# Notebook: a nanobody on a MoaD/ThiS family protein

## The starting design

The target is a MoaD/ThiS family protein from a Spirochaetota bacterium. Proteins of this family are small, ubiquitin-like folds, many of which carry sulfur.

Target: MQDLIKVYIELCGLSGYFSGETRISIRVSRNLASAVQEIRDLLQEKQIKTPYIMYVNDIFVQKISLDEGCTVSKGDVFKIMPVFSGG

The binder is a nanobody, which meets its target through three loops, CDR1 to CDR3. Residues are numbered sequentially along each chain.

Starting binder: QVQLQESGGGSVQAGGSLTLSCAASGYTDSIVVTGWFRQAPGKENEGVAAIILSDGITTYADSVKGRFTISRDNAKDTVYLRMNSLKPEDTAIYYCASIGPRLRSEKLYDYWGQGTQVTVSS

Modelled complex:
Amino acid sequence: MQDLIKVYIELCGLSGYFSGETRISIRVSRNLASAVQEIRDLLQEKQIKTPYIMYVNDIFVQKISLDEGCTVSKGDVFKIMPVFSGG
Amino acid sequence: QVQLQESGGGSVQAGGSLTLSCAASGYTDSIVVTGWFRQAPGKENEGVAAIILSDGITTYADSVKGRFTISRDNAKDTVYLRMNSLKPEDTAIYYCASIGPRLRSEKLYDYWGQGTQVTVSS
């Protein structure tokens, strides 16, 4: 049985794609690399085309080791930041 | 710490070209995004172009699409802005700025150069 982990997505300048909400919750895989991809897929499904970067608990995702030892904790915050100021 | 230095500004006639450079020094492995901004007299600072250094994804302001190209040379820790078909309305001080790996404030761009003047005459 696979347990999904509840996390939050903070939307900076992108709330129009989510009915005006600046923070939403989602359930993701425990593996951090998988969770990041699941969130990217959600953003693509919402047709967000502006380039953005992602932080996990305020650390840029590419600077975090994404090996199999890195996991998601309940309540982790994924911030989605467009590279230009939007909104 | 990261320090950014712009170069390549100057005066050019409309229709001309310039290439700006943004050389980074210090903890350059920490740079996530480098962008170019500009400020004309009496106007607010506006984004011009940006590049995400890890994957090379670029974005441009609508006013410069098709005329400006941002590129990177990671071996030299330098980002370039090639500006073609320049117009008088492109006249501004151009700044490079960068985003670090830790989010420290609501504003993304933590490091700024001192700016380089671009003047386009008709």

Structures and outcomes alike are computed: each verdict on binding rests on predicted models of the complex, not on a measurement.

In the starting model, the binder covers a largely greasy patch of strands and loops. From CDR1, Val32 and Val33 rest against the target's Ile53, and Val32 also reaches its Phe60. From CDR2, Ala50, Ile52, Ile57 and Thr59 cover the target's Pro51, Ile53, Val83 and Phe84. CDR3 does the most. The backbone of Gly100 hydrogen-bonds to target Tyr55, and Pro101 and Leu103 pair backbone to backbone with target Phe60 and Asp58. Leu103 also lies against Tyr55, Asp58 and Lys79, Arg102 covers Ile59, and the side chain of Tyr109 hydrogen-bonds to the backbone of Val83. This design is the first baseline.

## Gly100Ser, Leu103Tyr, Tyr109Gln

The Gly100Ser, Leu103Tyr, Tyr109Gln variant is set against the baseline, and its predicted binding to the target is far inferior. All three substitutions are in CDR3, where the old residues supply a backbone hydrogen bond to Tyr55, a greasy contact with Tyr55, Asp58 and Lys79, and a side-chain hydrogen bond at Val83. The new model does not place the binder reliably, so no replacement contacts can be read. Losing the aromatic ring at 109 may contribute, but the three changes cannot be separated. The baseline stays.

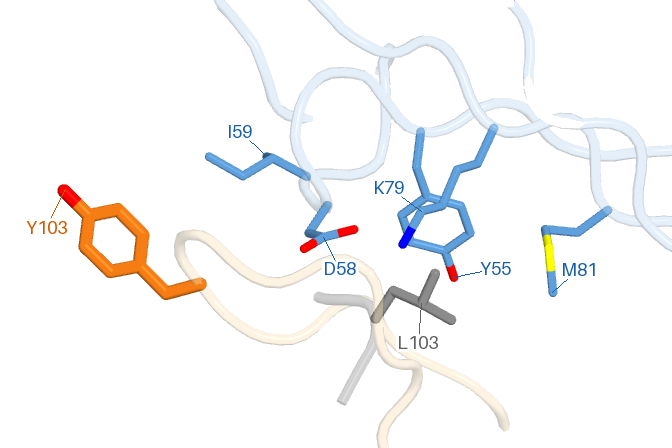
Close-up of Leu103Tyr laid onto the earlier design's pose, with the old side chain gray, the new one orange and target residues Tyr55, Asp58, Ile59, Lys79 and Met81 blue. Only one of the repeated predictions is pictured each time, with dashes for its possible hydrogen bonds; some don't hold up in repeat predictions, and the text doesn't count them.

## Arg102Ser

For binding to the target, Arg102Ser is predicted to be beneficial, by a plain margin. Arg102, in CDR3, lies over target Ile59; Ser102 makes only slight contact with Tyr55, Asp58 and Phe60. Elsewhere, Ser54 in CDR2 comes to rest on Gln62, while Leu103 loses its side contact with Asp58. A likely reason is that a positive charge is removed from a loop whose neighboring residues meet Lys63 and Lys79. Ser102 is carried forward.

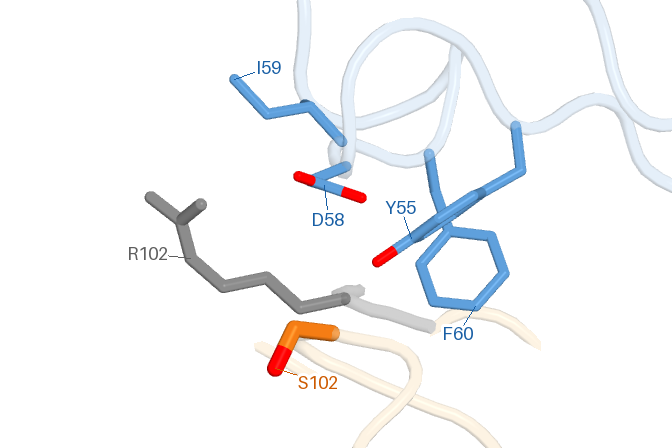
Close-up of Arg102Ser with target residues Tyr55, Asp58, Ile59 and Phe60.

## Pro101Asp, Ser102Thr, Leu103Phe

Once Pro101Asp, Ser102Thr and Leu103Phe are introduced, the binder is expected to become plainly tighter. In the baseline, Pro101 grazes target Phe60 and Leu103 touches Tyr55. Asp101 now forms a salt bridge with Lys63 and a backbone pairing with Phe60. Phe103 spreads over Tyr55, Asp58, Lys79 and Met81 and pairs with the backbone of Asp58. Thr102 still makes only light contact. Opposite charge at 101 and a larger aromatic surface at 103 both plausibly help, though their shares are unknown. All three substitutions are carried forward.

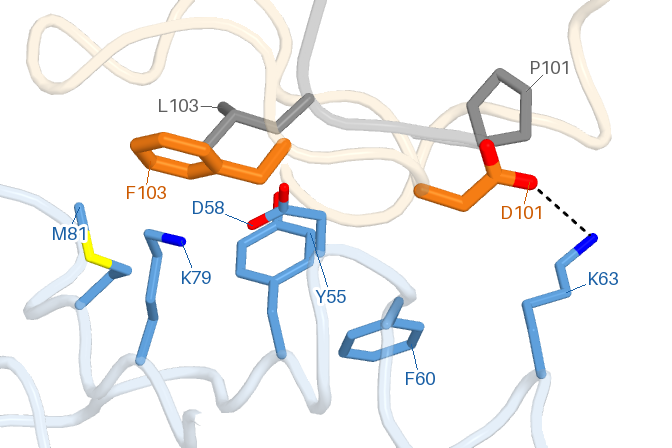
Close-up of Leu103Phe and Pro101Asp with target residues Tyr55, Asp58, Phe60, Lys63, Lys79 and Met81.

## Phe103His

The Phe103His variant is set against the baseline, and its predicted binding is inferior. His103 keeps the backbone pairing with target Asp58 and its contact with Tyr55 and Met81, but no longer covers Asp58 or Lys79. Histidine is smaller and more polar than phenylalanine, which probably suits this greasy contact less well. Phe103 stays.

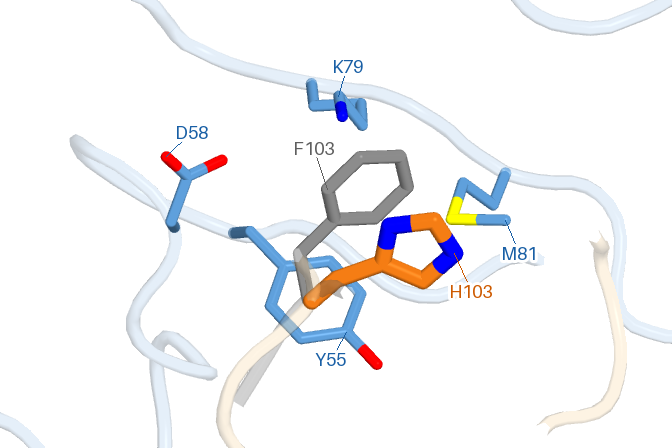
Close-up of Phe103His with target residues Tyr55, Asp58, Lys79 and Met81.

## Thr59Val

For binding to the target, Thr59Val is predicted to be inconsequential. Residue 59, in CDR2, sits against target Pro51, Val83 and Phe84, and valine touches the same three. The side chains are close in size, and the threonine hydroxyl makes no recorded hydrogen bond to the target, so little seems to be gained or lost. Thr59 stays.

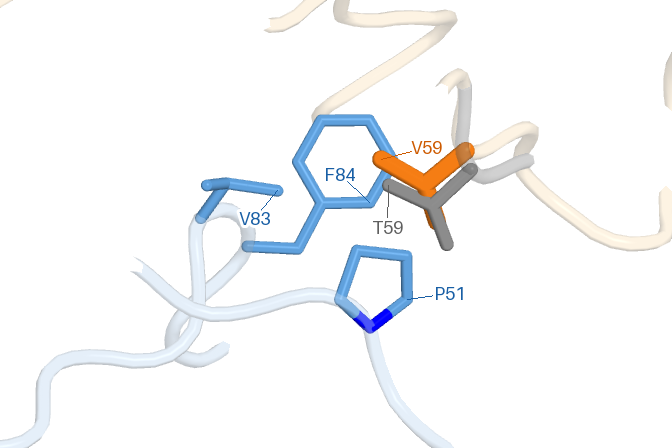
Close-up of Thr59Val with target residues Pro51, Val83 and Phe84.

## Thr102Ala, Phe103Ile

Once Thr102Ala and Phe103Ile are introduced, the binder is expected to become weaker. Ala102 loses a light touch on target Ile59. Ile103 keeps Tyr55, Asp58, Lys79 and the backbone pairing, but gives up Met81. The missing aromatic ring at 103 is a reasonable suspect, although the pair was changed together. The baseline stays.

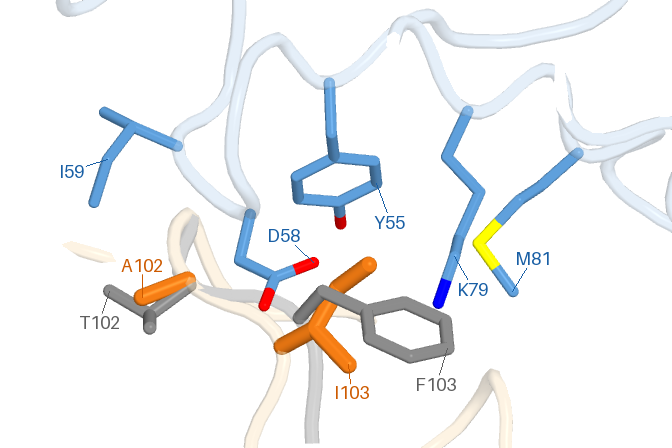
Close-up of Phe103Ile and Thr102Ala with target residues Tyr55, Asp58, Ile59, Lys79 and Met81.

## Ser54Phe, Glu106Tyr

The Ser54Phe, Glu106Tyr variant is set against the baseline, and its predicted binding is superior. In CDR2, Ser54 hydrogen-bonds to target Gln62; Phe54 trades that bond for broader contact with the same residue. In CDR3, Glu106 only grazes Cys12 and Met81, whereas Tyr106 hydrogen-bonds to Glu10 and lies against Cys12 and Lys79. Replacing an acid that sits near target Glu10 may ease repulsion, but the model does not say how the gain divides between the two sites. Both substitutions are carried forward.

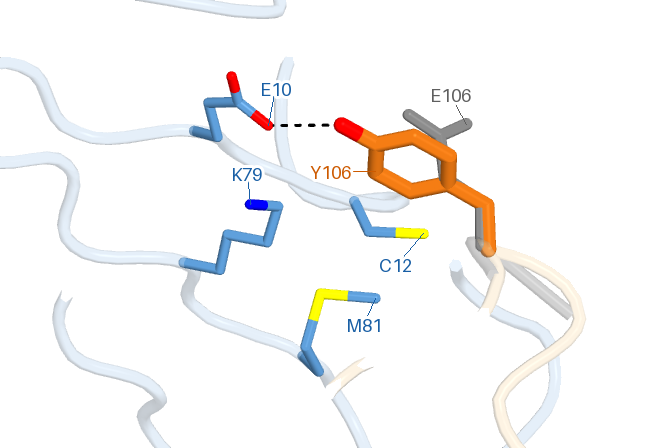
Close-up of Glu106Tyr with target residues Glu10, Cys12, Lys79 and Met81.

## Val32Gly, Asp101Glu, Phe103Ile

For binding to the target, the trio Val32Gly, Asp101Glu and Phe103Ile is predicted to be strongly harmful. Gly32 has almost nothing left to offer target Phe60. Glu101 keeps the salt bridge with Lys63, while Ile103 loses Asp58 entirely, including the backbone pairing. Further off, Asp29 loses its backbone hydrogen bond to Lys63, and Tyr106 its contacts with Glu10 and Lys79. Lost greasy surface at 32 and 103 is the likeliest cause, with no way to apportion it. The baseline stays.

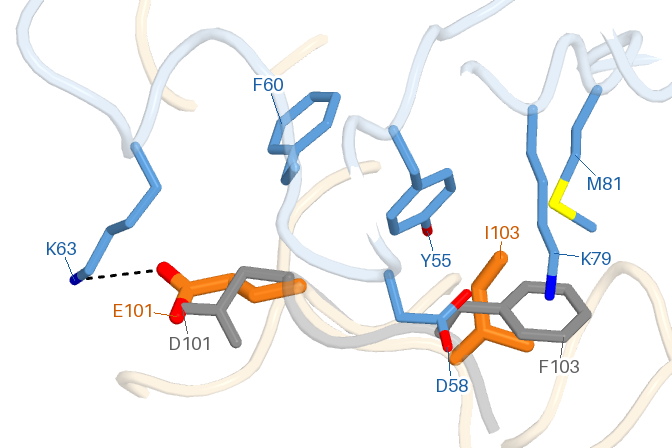
Close-up of Asp101Glu and Phe103Ile with target residues Tyr55, Asp58, Phe60, Lys63, Lys79 and Met81.

## Val32Trp, Phe54Asn, Phe103Tyr

Once Val32Trp, Phe54Asn and Phe103Tyr are introduced, the binder is expected to become much weaker. The old side chains cover target Phe60, Gln62 and the Tyr55 to Met81 patch respectively. No dependable placement emerges for the new ones. Tryptophan is far bulkier than valine and may not fit at 32, but the other two changes could matter as much. The baseline stays.

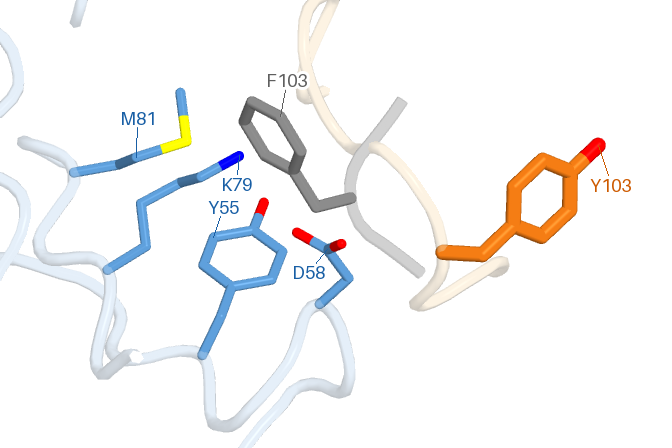
Close-up of Phe103Tyr with target residues Tyr55, Asp58, Lys79 and Met81.

## Phe54Leu

The Phe54Leu variant is set against the baseline, and its predicted binding is inferior. Both side chains rest on target Gln62, so the listed contacts do not explain the drop. The loss of the aromatic ring is a possible reason. Phe54 stays.

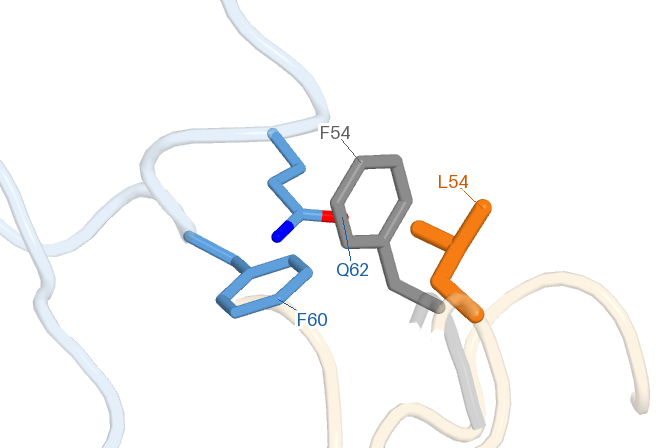
Close-up of Phe54Leu with target residues Phe60 and Gln62.

## Thr102Glu

For binding to the target, Thr102Glu is predicted to be inconsequential. Thr102 lightly touches target Tyr55, Asp58 and Ile59; Glu102 settles more firmly on Ile59 and leaves the other two. With so little contact at stake, the position appears tolerant of this change. Thr102 stays.

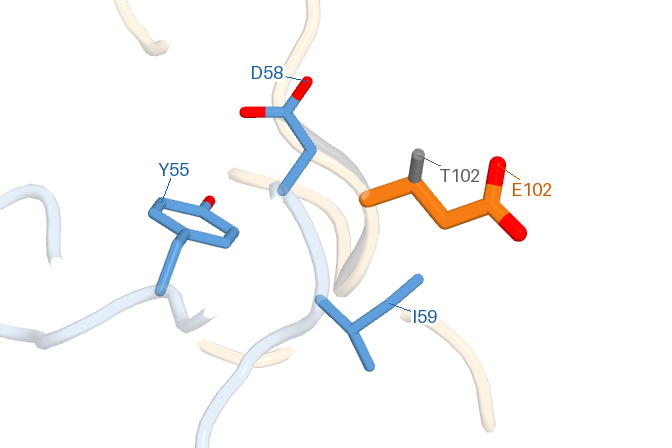
Close-up of Thr102Glu with target residues Tyr55, Asp58 and Ile59.

## Phe103Arg

Once Phe103Arg is introduced, the binder is expected to become weaker. On paper Arg103 keeps every contact of Phe103 and adds a hydrogen bond to target Tyr55. However, Tyr106 loses its hydrogen bond to Glu10 and its contact with Lys79. A positive charge placed beside Lys79 is probably unwelcome. Phe103 stays.

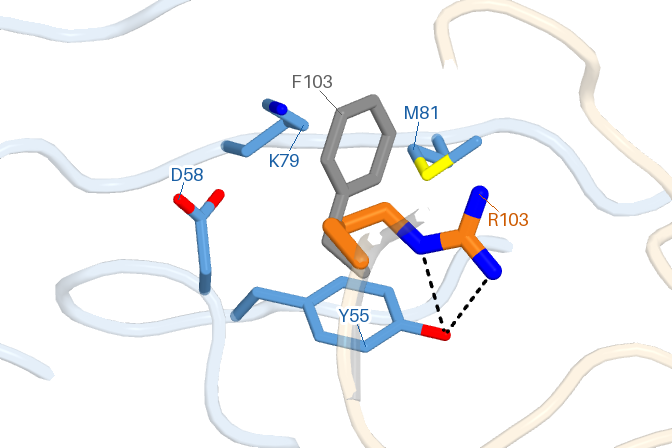
Close-up of Phe103Arg with target residues Tyr55, Asp58, Lys79 and Met81.

## Thr59Val, on the newer baseline

The Thr59Val variant is set against the baseline, now carrying Phe54 and Tyr106, and its predicted binding is indistinguishable. Valine again meets target Pro51, Val83 and Phe84 just as threonine does, in keeping with their similar size. Thr59 stays.

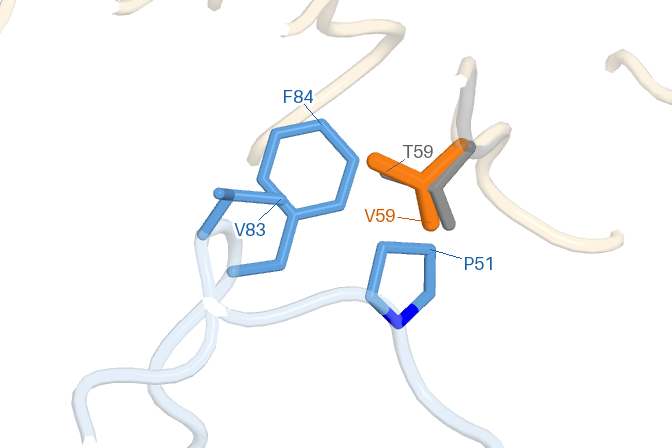
Close-up of Thr59Val with target residues Pro51, Val83 and Phe84.

## Asp101Glu

For binding to the target, Asp101Glu is predicted to be inconsequential. Glu101 preserves the salt bridge with target Lys63 and the backbone pairing with Phe60, and Leu108 gains contact with Tyr55. The negative charge seems to matter more than the side chain's length. Asp101 stays.

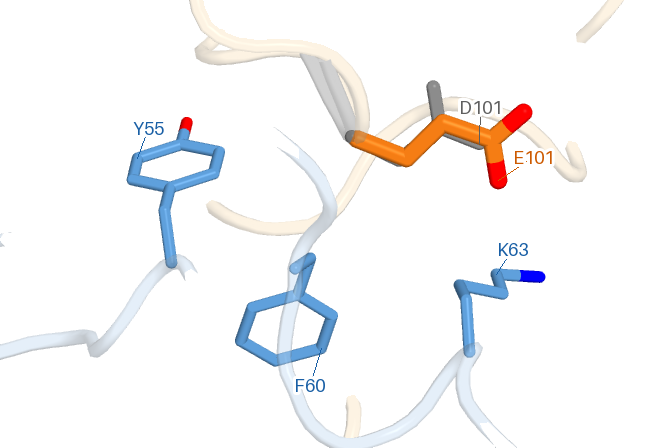
Close-up of Asp101Glu with target residues Tyr55, Phe60 and Lys63.

## Val32Trp, Phe54Asn, Phe103Asn

Once Val32Trp, Phe54Asn and Phe103Asn are introduced, the binder is expected to become much weaker. The model again fails to settle on a trustworthy arrangement. Two aromatic side chains give way to small polar ones, a plausible loss on a greasy surface, though Val32Trp may share the blame. The baseline stays.

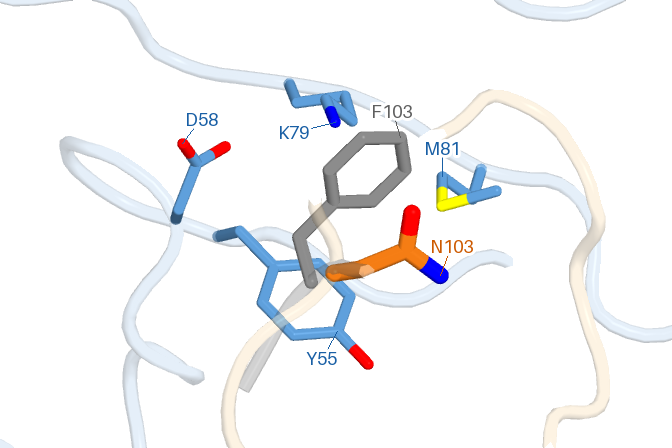
Close-up of Phe103Asn with target residues Tyr55, Asp58, Lys79 and Met81.

## Gly100Val, Phe103Gln, Tyr109Thr

The Gly100Val, Phe103Gln, Tyr109Thr variant is set against the baseline, and its predicted binding is far inferior. The old residues provide the backbone bond to target Tyr55, the broad aromatic contact, and the hydrogen bond and contact at Val83. The new interface cannot be read with any confidence. Two aromatic rings are lost at once, which may be enough, but Gly100Val is not ruled out. The baseline stays.

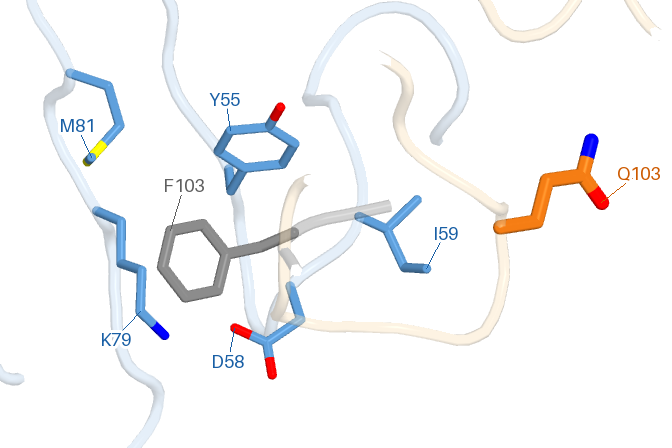
Close-up of Phe103Gln laid onto the earlier design's pose, with target residues Tyr55, Asp58, Ile59, Lys79 and Met81.

## Phe103Trp, Tyr109Glu

For binding to the target, the pair Phe103Trp and Tyr109Glu is predicted to be strongly harmful. The resulting pose is too uncertain to interpret. Glu109 would put a charge where tyrosine lies against target Val83, a likely mismatch, while Trp103 is larger than the phenylalanine it replaces. Neither effect is isolated. The baseline stays.

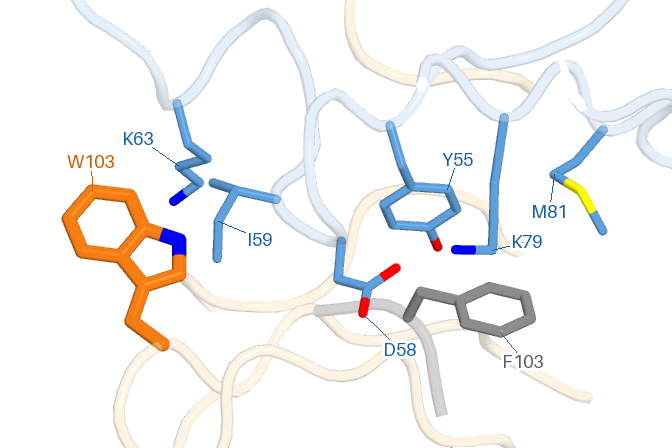
Close-up of Phe103Trp laid onto the earlier design's pose, with target residues Tyr55, Asp58, Ile59, Lys63, Lys79 and Met81.

## Ile52Tyr, Ile99Phe, Asp101Phe

Once Ile52Tyr, Ile99Phe and Asp101Phe are introduced, the binder is expected to become much weaker. The whole pose shifts. The binder's Tyr52 now bonds to the backbone of the target's own Tyr52, Phe99 moves from Ile53 to Val83, and Phe101 touches Ile53, Tyr55, Phe60 and Met81. New greasy contacts appear, yet the salt bridge with Lys63 and the backbone pairing with Phe60 are gone. Losing the charge at 101 is one probable factor among three changes. The baseline stays.

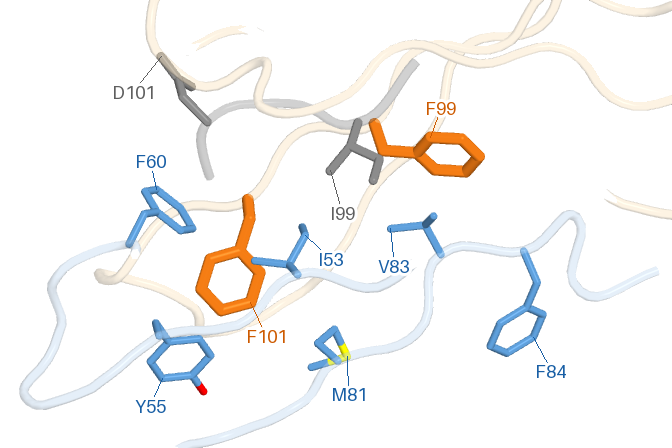
Close-up of Asp101Phe and Ile99Phe, with the old binder laid onto the new pose and target residues Ile53, Tyr55, Phe60, Met81, Val83 and Phe84.

## Val32Phe, Phe103His

The Val32Phe, Phe103His variant is set against the baseline, and its predicted binding is far inferior. Phe32 gains contact with target Lys63 while keeping Phe60, but His103 retains only Tyr55. Backbone hydrogen bonds from Asp29, Gly100 and Asp101 to the target also vanish. The bulkier residue at 32 may disturb the loops' fit, though His103 could contribute too. The baseline stays.

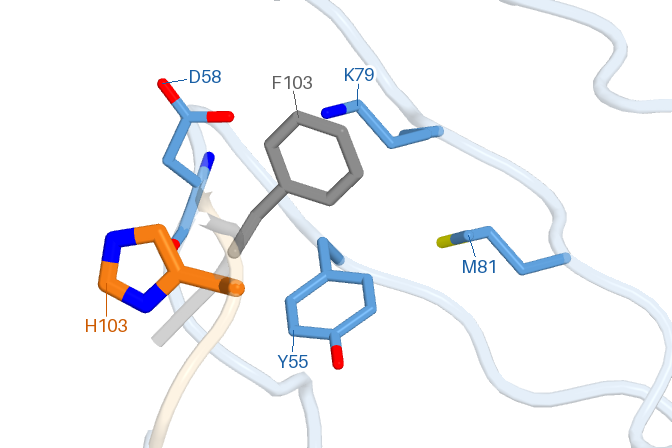
Close-up of Phe103His with target residues Tyr55, Asp58, Lys79 and Met81.

## The best design

The overall best is the design that brought in Phe54 and Tyr106. Relative to the start it carries Ser54Phe, Pro101Asp, Arg102Thr, Leu103Phe and Glu106Tyr, and it is predicted to bind far better.

Final binder: QVQLQESGGGSVQAGGSLTLSCAASGYTDSIVVTGWFRQAPGKENEGVAAIILFDGITTYADSVKGRFTISRDNAKDTVYLRMNSLKPEDTAIYYCASIGDTFRSYKLYDYWGQGTQVTVSS

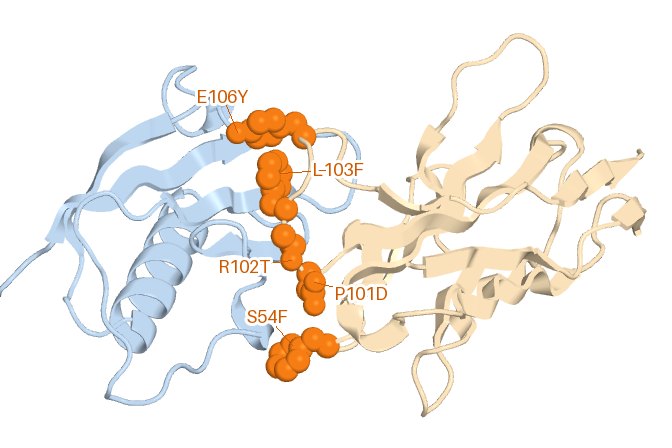
The whole final complex, with the target pale blue, the binder pale orange and the side chains that differ from the start shown as orange spheres.

## What this target wants from a binder

The predictions favor a greasy, aromatic center with well-placed charge at its edge. Position 103 carries much of the interface and favors phenylalanine, over target Tyr55, Asp58, Lys79 and Met81. Histidine and arginine are each predicted to be worse there on their own; isoleucine, tyrosine, asparagine, glutamine and tryptophan appear only in weaker combinations, so their individual effects are less certain.

Position 101 favors an acid facing target Lys63, and aspartate and glutamate do equally well. Position 102 prefers serine to arginine and accepts threonine or glutamate. Position 54 favors phenylalanine over leucine against Gln62. Tyr106 looks useful beside Glu10, Cys12 and Lys79, but it was only tested together with Phe54. Position 59 takes threonine or valine alike.

Some positions are best left alone, with more doubt, because they changed only in company: Val32 against Phe60, Gly100 with its backbone bond to Tyr55, and Tyr109 at Val83. Every combination that altered one of them is predicted to be far worse. What to avoid, then, is added positive charge near the target's lysines, polar replacements for the central aromatic, and several simultaneous changes to the residues that hold the loops in place.